Substitutions in a helical minibinder against a NifU N-terminal domain

Target, a NifU N-terminal domain-containing protein of the NIF iron-sulfur cluster assembly system, from the Microgenomates group: MSDDLYREEILEHYKHPHNFGELSKATVTVREANASCGDLIELQLLVRSGTIVKAKFKGVGCALSLATASILTDDIQGKTVGEALRFDEQQVIALLGTEVSPMRRKCVLLPLRALDKALEKISK

Starting binder, 75 residues: SEEARMLEALRIAYLAARDRVRRRLRERGYSYREIARALAILKGAWEEGLRALDEGDDRTVNGIVEFHRAVVRNL

The predicted pose of the binder on its target:
């Protein structure tokens, strides 16, 4: 039950999130929230020549939400905006390497929605 | 532009190396912590490459591209 729910990678990203913080110069800053539970993420991207070269996030939320943001912000660095736009829920779940219950999908969706919002602003 | 081409080479080499390390070390049974250390080395080089690109240090950028490419060749 619980020991398979959080792979070592997910727990490490929760306890020591990668890319946590802020960018002094960002191409885009977006904020997303889960209105029902008060989860919040702020995502900042720096884009150069169509490539995401830096990503930072801050927020409060459940462990899975923070771990997903950490894993996602690692994965998108080095990708073009177009490559990152192709991320969907299934690909994020694949990065997590574990099954995500319908109830926990909201935790995964919050960072992905922030990413989509940021990329749409860059793309106009 | 020349900067855009160098950035393209840098990102492609980095992503290829990252994917190769992730896949091969998992296949060989390395722990998460061992894989994370290897990935951190690749990411650190990527970040150094971005700084070198900003500074116009083409030699360092090209060396980092070759470092990532060598990871792919040897894993």
């Amino acid at each position: 039950m619980s020991d398979d729910l959080y792979r070592e990678e997910i727990l490490e990203h929760y306890k020591h999130p990668h890319n946590f913080g802020e960018l002094s110069k960002a191409t885009v800053t977006v904020r997303e929230a889960n209105a029902s539970c008060g989860d919040l993420i702020e995502l900042q991207l720096l884009v150069r020549s169509g490539t995401i070269v830096k990503a930072k996030f801050k927020g409060v939320g459940c462990a899975l939400s923070l771990a997903t943001a950490s894993i996602l912000t690692d994965d998108i660095q080095g990708k073009t905006v177009g490559e990152a736009l192709r991320f969907d829920e299934q690909q994020v779940i694949a990065l997590l390497g574990t099954e995500v219950s319908p109830m926990r999908r909201k935790c995964v969706l919050l960072p992905l929605r922030a990413l989509d919002k940021a990329l749409e602003k860059i793309s106009k | 532009s020349e900067e855009a081409r160098m950035l393209e080479a840098l990102r492609i080499a980095y992503l290829a190396a990252r994917d190769r390390v992730r896949r091969r070390l998992r296949e060989r049974g390395y722990s998460y912590r061992e894989i994370a250390r290897a990935l951190a080395i690749l990411k650190g080089a990527w970040e150094e490459g971005l700084r070198a690109l900003d500074e116009g240090d083409d030699r360092t950028v090209n060396g980092i591209v070759e470092f990532h490419r060598a990871v792919v060749r040897n894993l």

The site on the target combines a strand patch (Arg48, Thr51, Val53), a loop around Gly78 and Lys79, and acidic helical surfaces (Glu8, Glu9, Glu12, Asp74, Asp75, Glu83). The binder meets it with its first two helices. All structures and outcomes here are computed predictions, not laboratory measurements. Each variant is made from the current lead, initially the starting binder, and compared with it.

R22A shortens a binder arginine in helix 1 that only grazes target Asp75. The predicted effect on binding is strongly negative, and the lead is unchanged. The variant has no reliable placement on the target. So light a contact hardly explains the loss, though the positive charge may matter near this acidic surface.

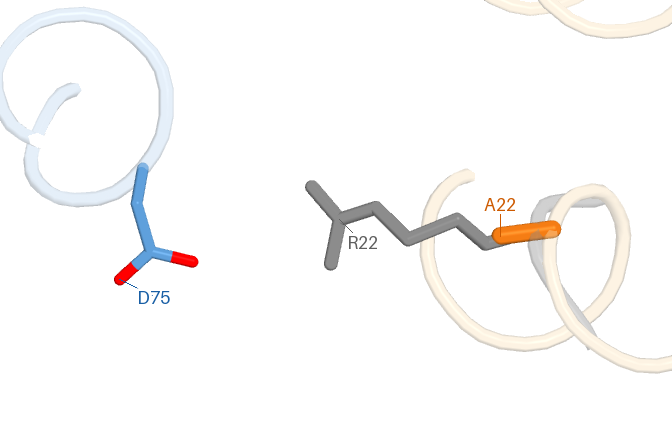
R22A near target Asp75, with the old side chain in gray, the new one in orange and target residues in blue. The close-ups each come from a single predicted structure, whose polar contacts are dashed; some don't hold up in repeat predictions, and the text doesn't count them.

R11H replaces a helix 1 arginine that rests on target Thr51 and Gly78, hydrogen bonds to the Gly78 backbone and forms a salt bridge with Glu83. Following this substitution, the binder is predicted to bind far less tightly, and Arg11 stays. The model cannot settle on a bound arrangement. Histidine, shorter and mostly uncharged, probably cannot serve both the loop and Glu83.

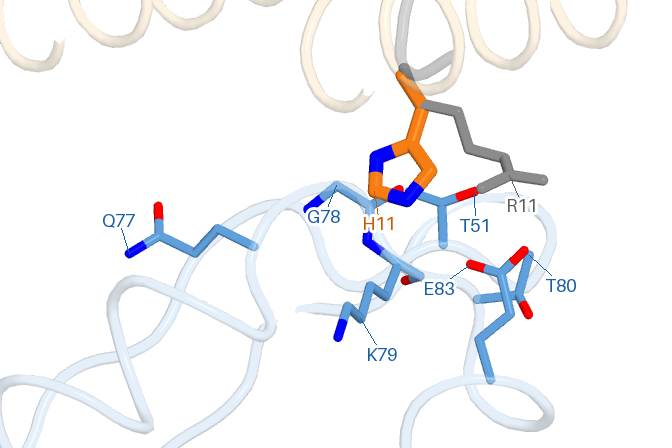
R11H overlaid on the lead's pose, with target Thr51, Gly78, Lys79 and Glu83.

W46S removes a large aromatic ring from helix 2, where it lies against target Val53 and Gly78. The prediction suggests poorer binding, so tryptophan is kept. Ser46 makes no lasting contact and the binder sits differently. The broad ring likely fills space beside the glycine that a small polar side chain leaves empty.

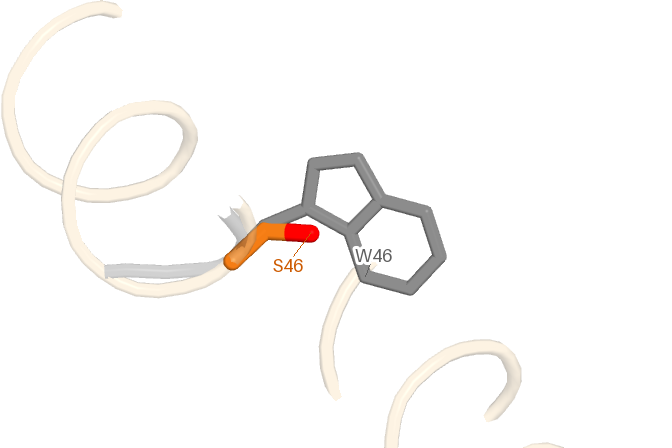
W46S with the old binder overlaid on the new pose and no target residue close enough to draw.

K43H changes a helix 2 lysine that hydrogen bonds to target Asn19 and pairs with Asp74. With histidine in place, the binder is expected to bind much more loosely, and the variant is dropped. No dependable complex emerges, plausibly because histidine lacks the reach and steady charge of lysine.

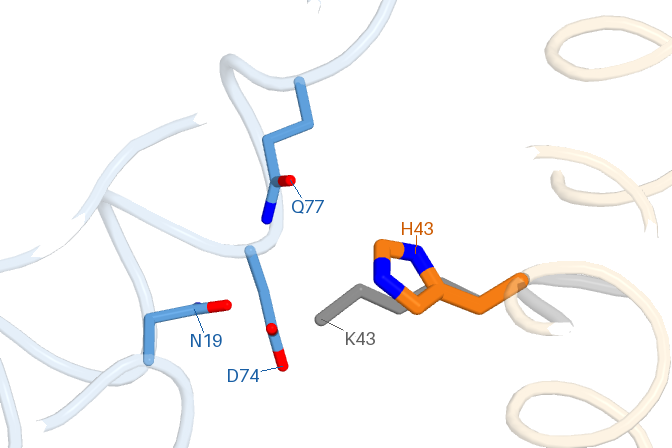
K43H with target Asn19, Asp74 and Gln77.

Y32K puts a positive charge in place of a helix 2 tyrosine that lies along target Glu8, Glu9 and Glu12. What it produces is far weaker predicted binding, and Tyr32 remains. The binder's position becomes uncertain. Lysine might seem suited to three glutamates, but the flat ring probably supplies packing against their side chains that a flexible charge cannot replace.

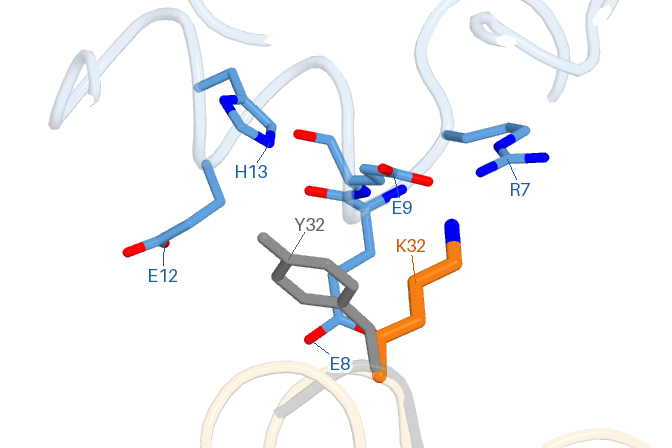
Y32K overlaid on the lead's pose, with target Glu8, Glu9, Glu12 and His13.

G63A adds a methyl group in helix 3, at a binder position with no persistent target contact. The binder carrying it outperforms the current lead in predicted binding and becomes the new lead. Ala63 also stays clear of the target, so contacts do not explain the gain. Alanine favors a helix more than glycine does and may steady the fold.

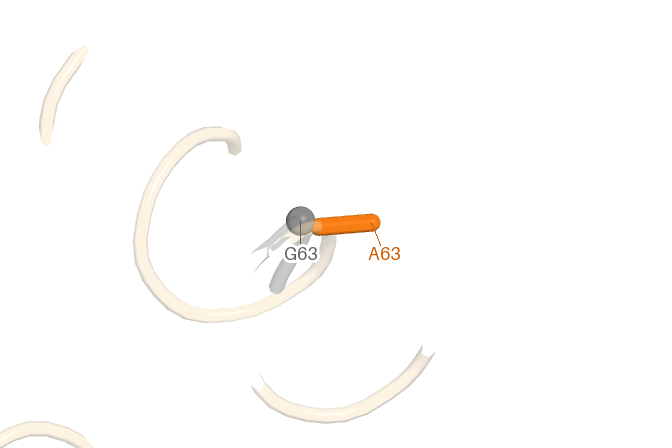
G63A, with no target residue close enough to draw.

R18E reverses the charge of a helix 1 arginine that packs against target Asp75, bonds to its backbone and pairs with its carboxylate, while lying near the like-charged Lys79. The modelled effect on binding is sharply negative, and the lead keeps arginine. The variant finds no convincing pose. Repulsion from Asp75 and the lost hydrogen bond likely outweigh any attraction to Lys79.

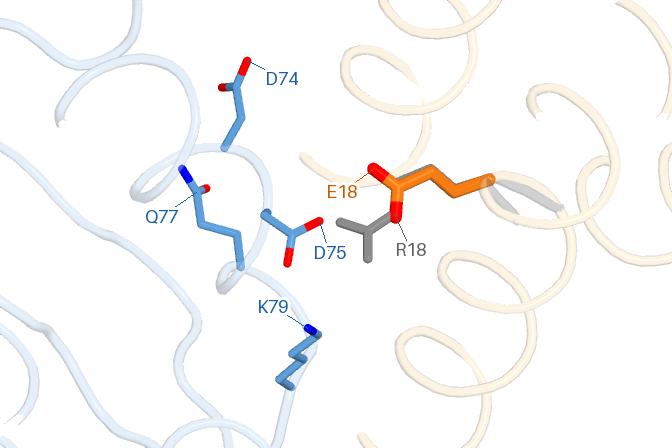
R18E overlaid on the lead's pose, with target Asp74, Asp75 and Lys79.

L15R introduces a long, charged side chain where a helix 1 leucine sits against target Gly78 and Lys79. After this change, predicted binding is much less tight, and it is not carried forward. The complex is no longer well defined. Arginine may fit poorly into a close nonpolar contact, and it brings a like charge toward Lys79.

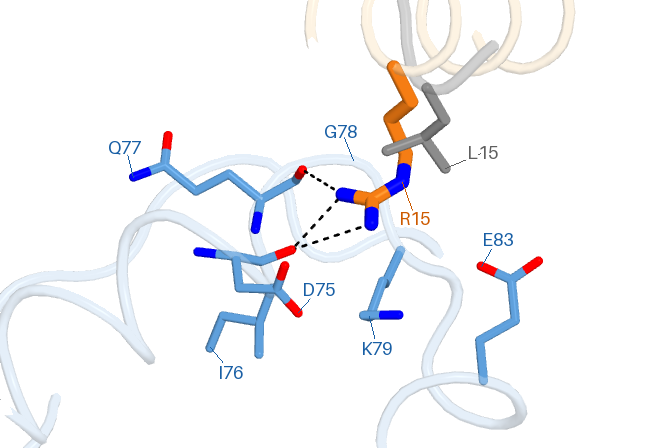
L15R with target Asp75, Gly78, Lys79 and Glu83.

L7F enlarges a helix 1 leucine that, in the current lead, touches target Arg48 and Val53. The model suggests poorer binding, so Leu7 stays. Phe7 touches both residues plus Thr51, and binder Tyr32 gains a hydrogen bond to target His13. These added contacts do not account for the decline; the rigid ring may simply fit the strand surface less well.

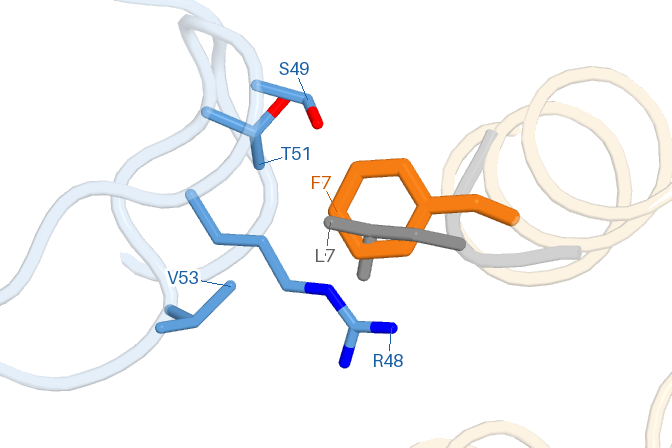
L7F with target Arg48, Ser49, Thr51 and Val53.

R11Q puts a neutral amide in place of binder Arg11, which now lies on target Thr80 as well as Thr51 and Gly78, with its backbone bond and Glu83 salt bridge intact. Once glutamine is there, the binder is predicted to hold far more loosely, and the lead stands. Gln11 hydrogen bonds to Thr51 and the Gly78 backbone but loses the salt bridge and packing. Elsewhere, binder Arg26 pairs with target Glu9, and binder Leu7 leaves target Val53. As with histidine, the missing length and charge are the likely problem, and hydrogen bonds alone do not appear to compensate.

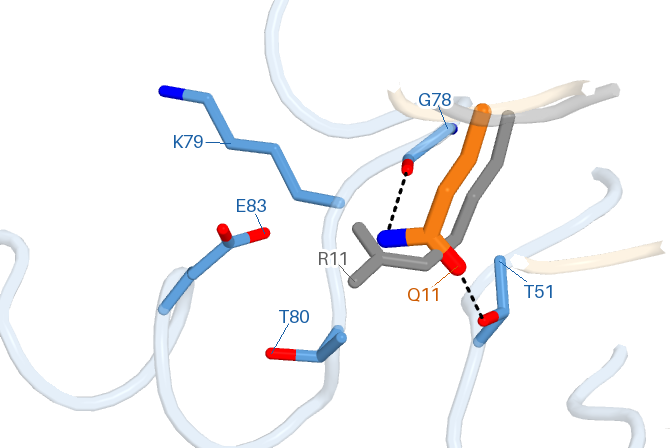
R11Q with target Thr51, Gly78, Thr80 and Glu83.

L7G strips away the binder side chain that covers target Arg48 and Val53. The result is much weaker computed binding, and leucine is retained. No trustworthy pose is found. Glycine removes packing and may loosen helix 1; taken with phenylalanine, this suggests a preference for a medium-sized aliphatic residue.

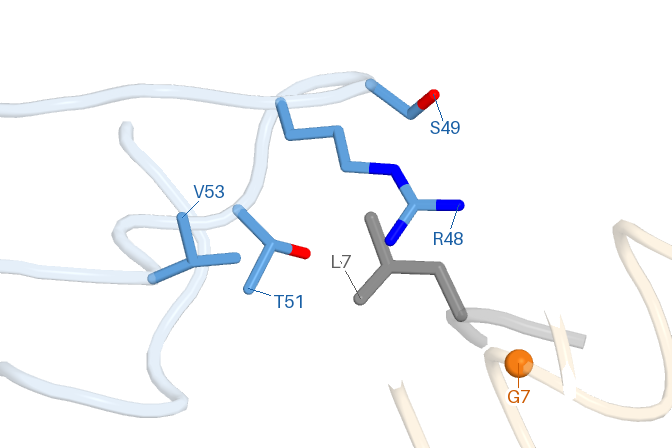
L7G with target Arg48, Ser49, Thr51 and Val53.

Y32K is now made on the Ala63 lead, where the tyrosine contacts target Leu5 in addition to Glu8, Glu9 and Glu12. This variant falls far short of the current lead in predicted binding and is set aside. Its placement is again unreliable, which supports the inference that ring packing matters more here than an opposing charge.

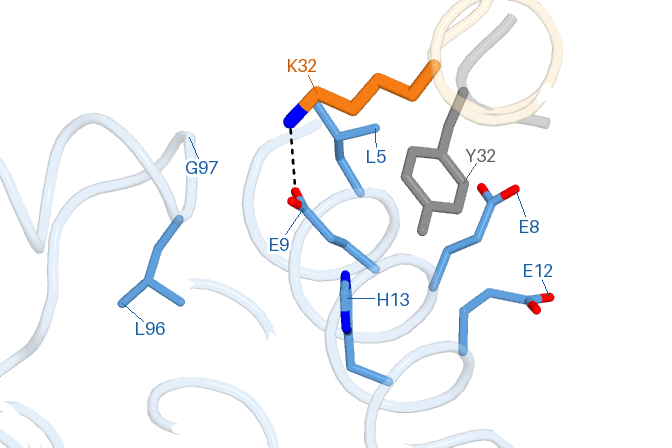
Y32K with target Leu5, Glu8, Glu9, Glu12 and His13.

L53H places a polar ring in helix 2, where binder Leu53 just brushes target Arg48. The predicted effect on binding is heavily negative, and the lead is unchanged. The model gives no firm bound structure. The marginal contact explains little, and the leucine may instead help pack the binder's own helices.

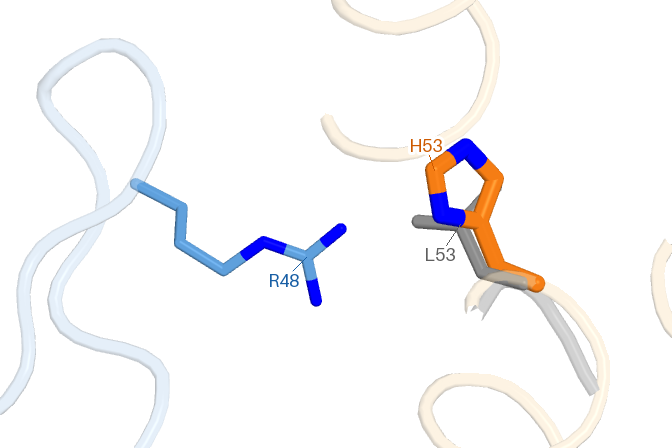
L53H overlaid on the lead's pose, with target Arg48.

L15D puts a short acidic side chain in place of the binder leucine against target Gly78 and Lys79. Following it, the binder is expected to bind far less tightly, so Leu15 remains. The binder has no settled position, despite the chance to pair with Lys79. Since both charges fare badly, this spot probably needs nonpolar packing.

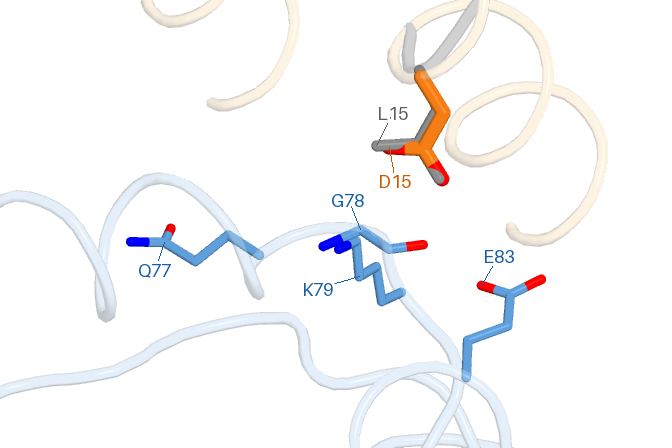
L15D overlaid on the lead's pose, with target Gly78, Lys79 and Glu83.

E48A removes a negative charge from helix 2, where binder Glu48 has no regular contact with the target. The prediction points to much better binding, and this variant becomes the current lead, with Ala63 retained. Ala48 makes no steady contact either, so the cause appears indirect. Alanine may stabilize the helix, or losing a negative charge may ease the approach to an acidic site.

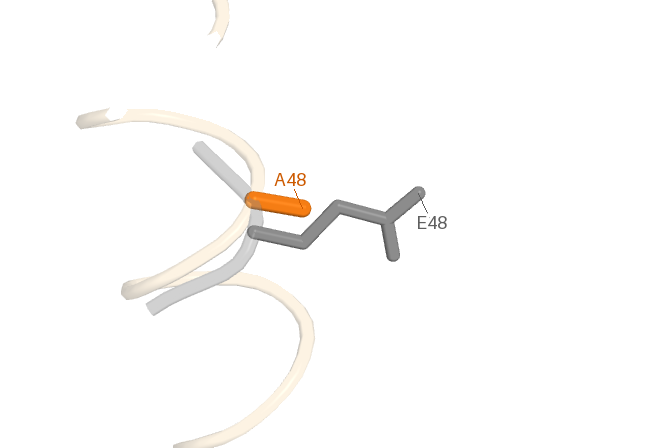
E48A, with no target residue close enough to draw.

R11L substitutes a hydrophobic side chain for the binder arginine that touches target Thr51, Gly78 and Thr80 and bonds to the Gly78 backbone and Glu83. With leucine installed, modelled binding is far looser, and arginine stays. The complex cannot be placed with confidence. Leucine offers neither polar interaction, and all three replacements suggest that this position needs arginine's combination of reach, charge and hydrogen bonding.

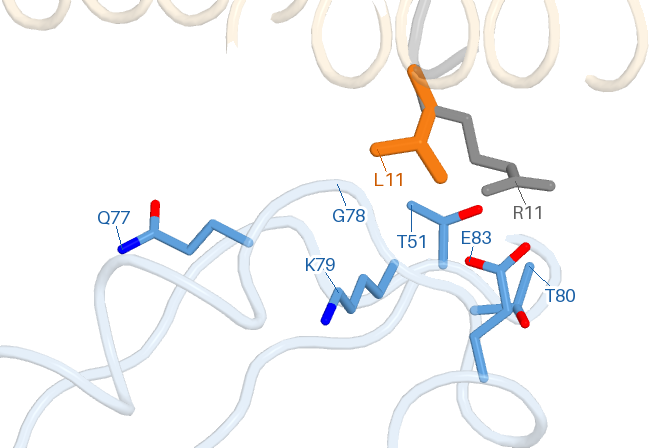
R11L overlaid on the lead's pose, with target Thr51, Gly78, Thr80 and Glu83.

D54E lengthens a helix 2 aspartate that forms a salt bridge with target Arg48. It yields essentially unaltered predicted binding, and the lead keeps Asp54. Glu54 preserves the bridge, while binder Trp46 loses its contact with target Val53. The flexible arginine can probably accommodate either acid.

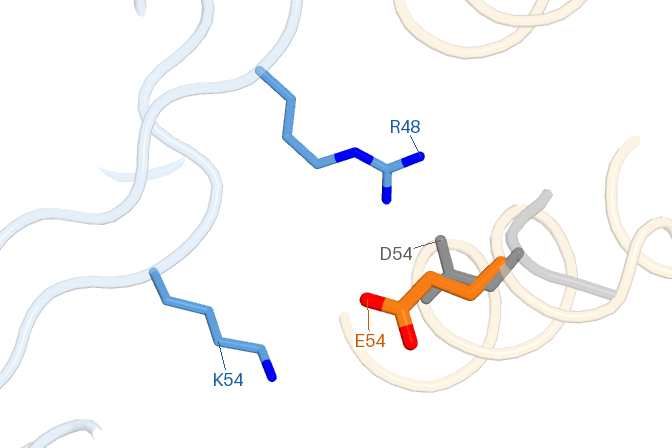
D54E with target Arg48 and Lys54.

The best design overall carries E48A/G63A and is predicted to bind far better than the starting binder, with a confidently modelled interface. Its sequence: SEEARMLEALRIAYLAARDRVRRRLRERGYSYREIARALAILKGAWEAGLRALDEGDDRTVNAIVEFHRAVVRNL

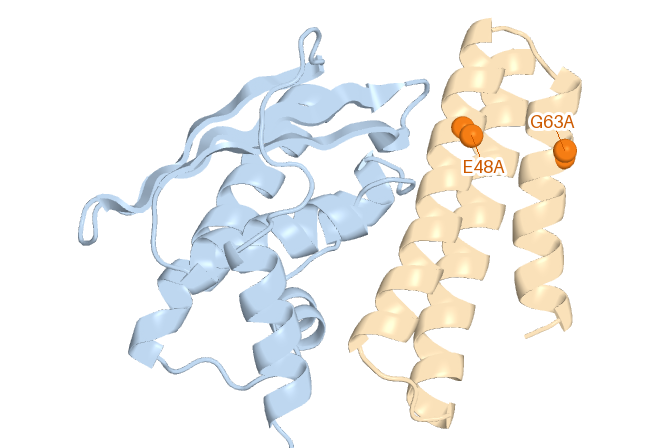
The whole final complex, with the target in pale blue, the binder in pale orange and the substituted side chains at 48 and 63 as orange spheres.

For this target, the predictions favor positive binder side chains facing the acidic residues: Arg11 reaching target Glu83 and the Gly78 backbone, Arg18 and Arg22 at Asp75, and Lys43 at Asp74 and Asn19. Target Arg48 takes an acid, with aspartate and glutamate about equal at binder position 54. The final model also pairs binder Glu3 with target Arg48 and binder Arg26 with target Glu9, though neither binder position is varied.

The favored packing comes from binder Leu7 on the strand patch, Leu15 on the Gly78 and Lys79 loop, Trp46 across Val53 and Gly78 with Leu50 also on Val53, and Tyr32 along target Leu5, Glu8, Glu9 and Glu12. The predictions argue against shortening or neutralizing the basic residues tested, putting a charge at 15 or lysine at 32, shrinking Trp46, moving to glycine or phenylalanine at 7, and placing histidine at 53. Both predicted gains come from alanine at helical positions outside the interface, so it is worth keeping these contacts while improving the scaffold that presents them.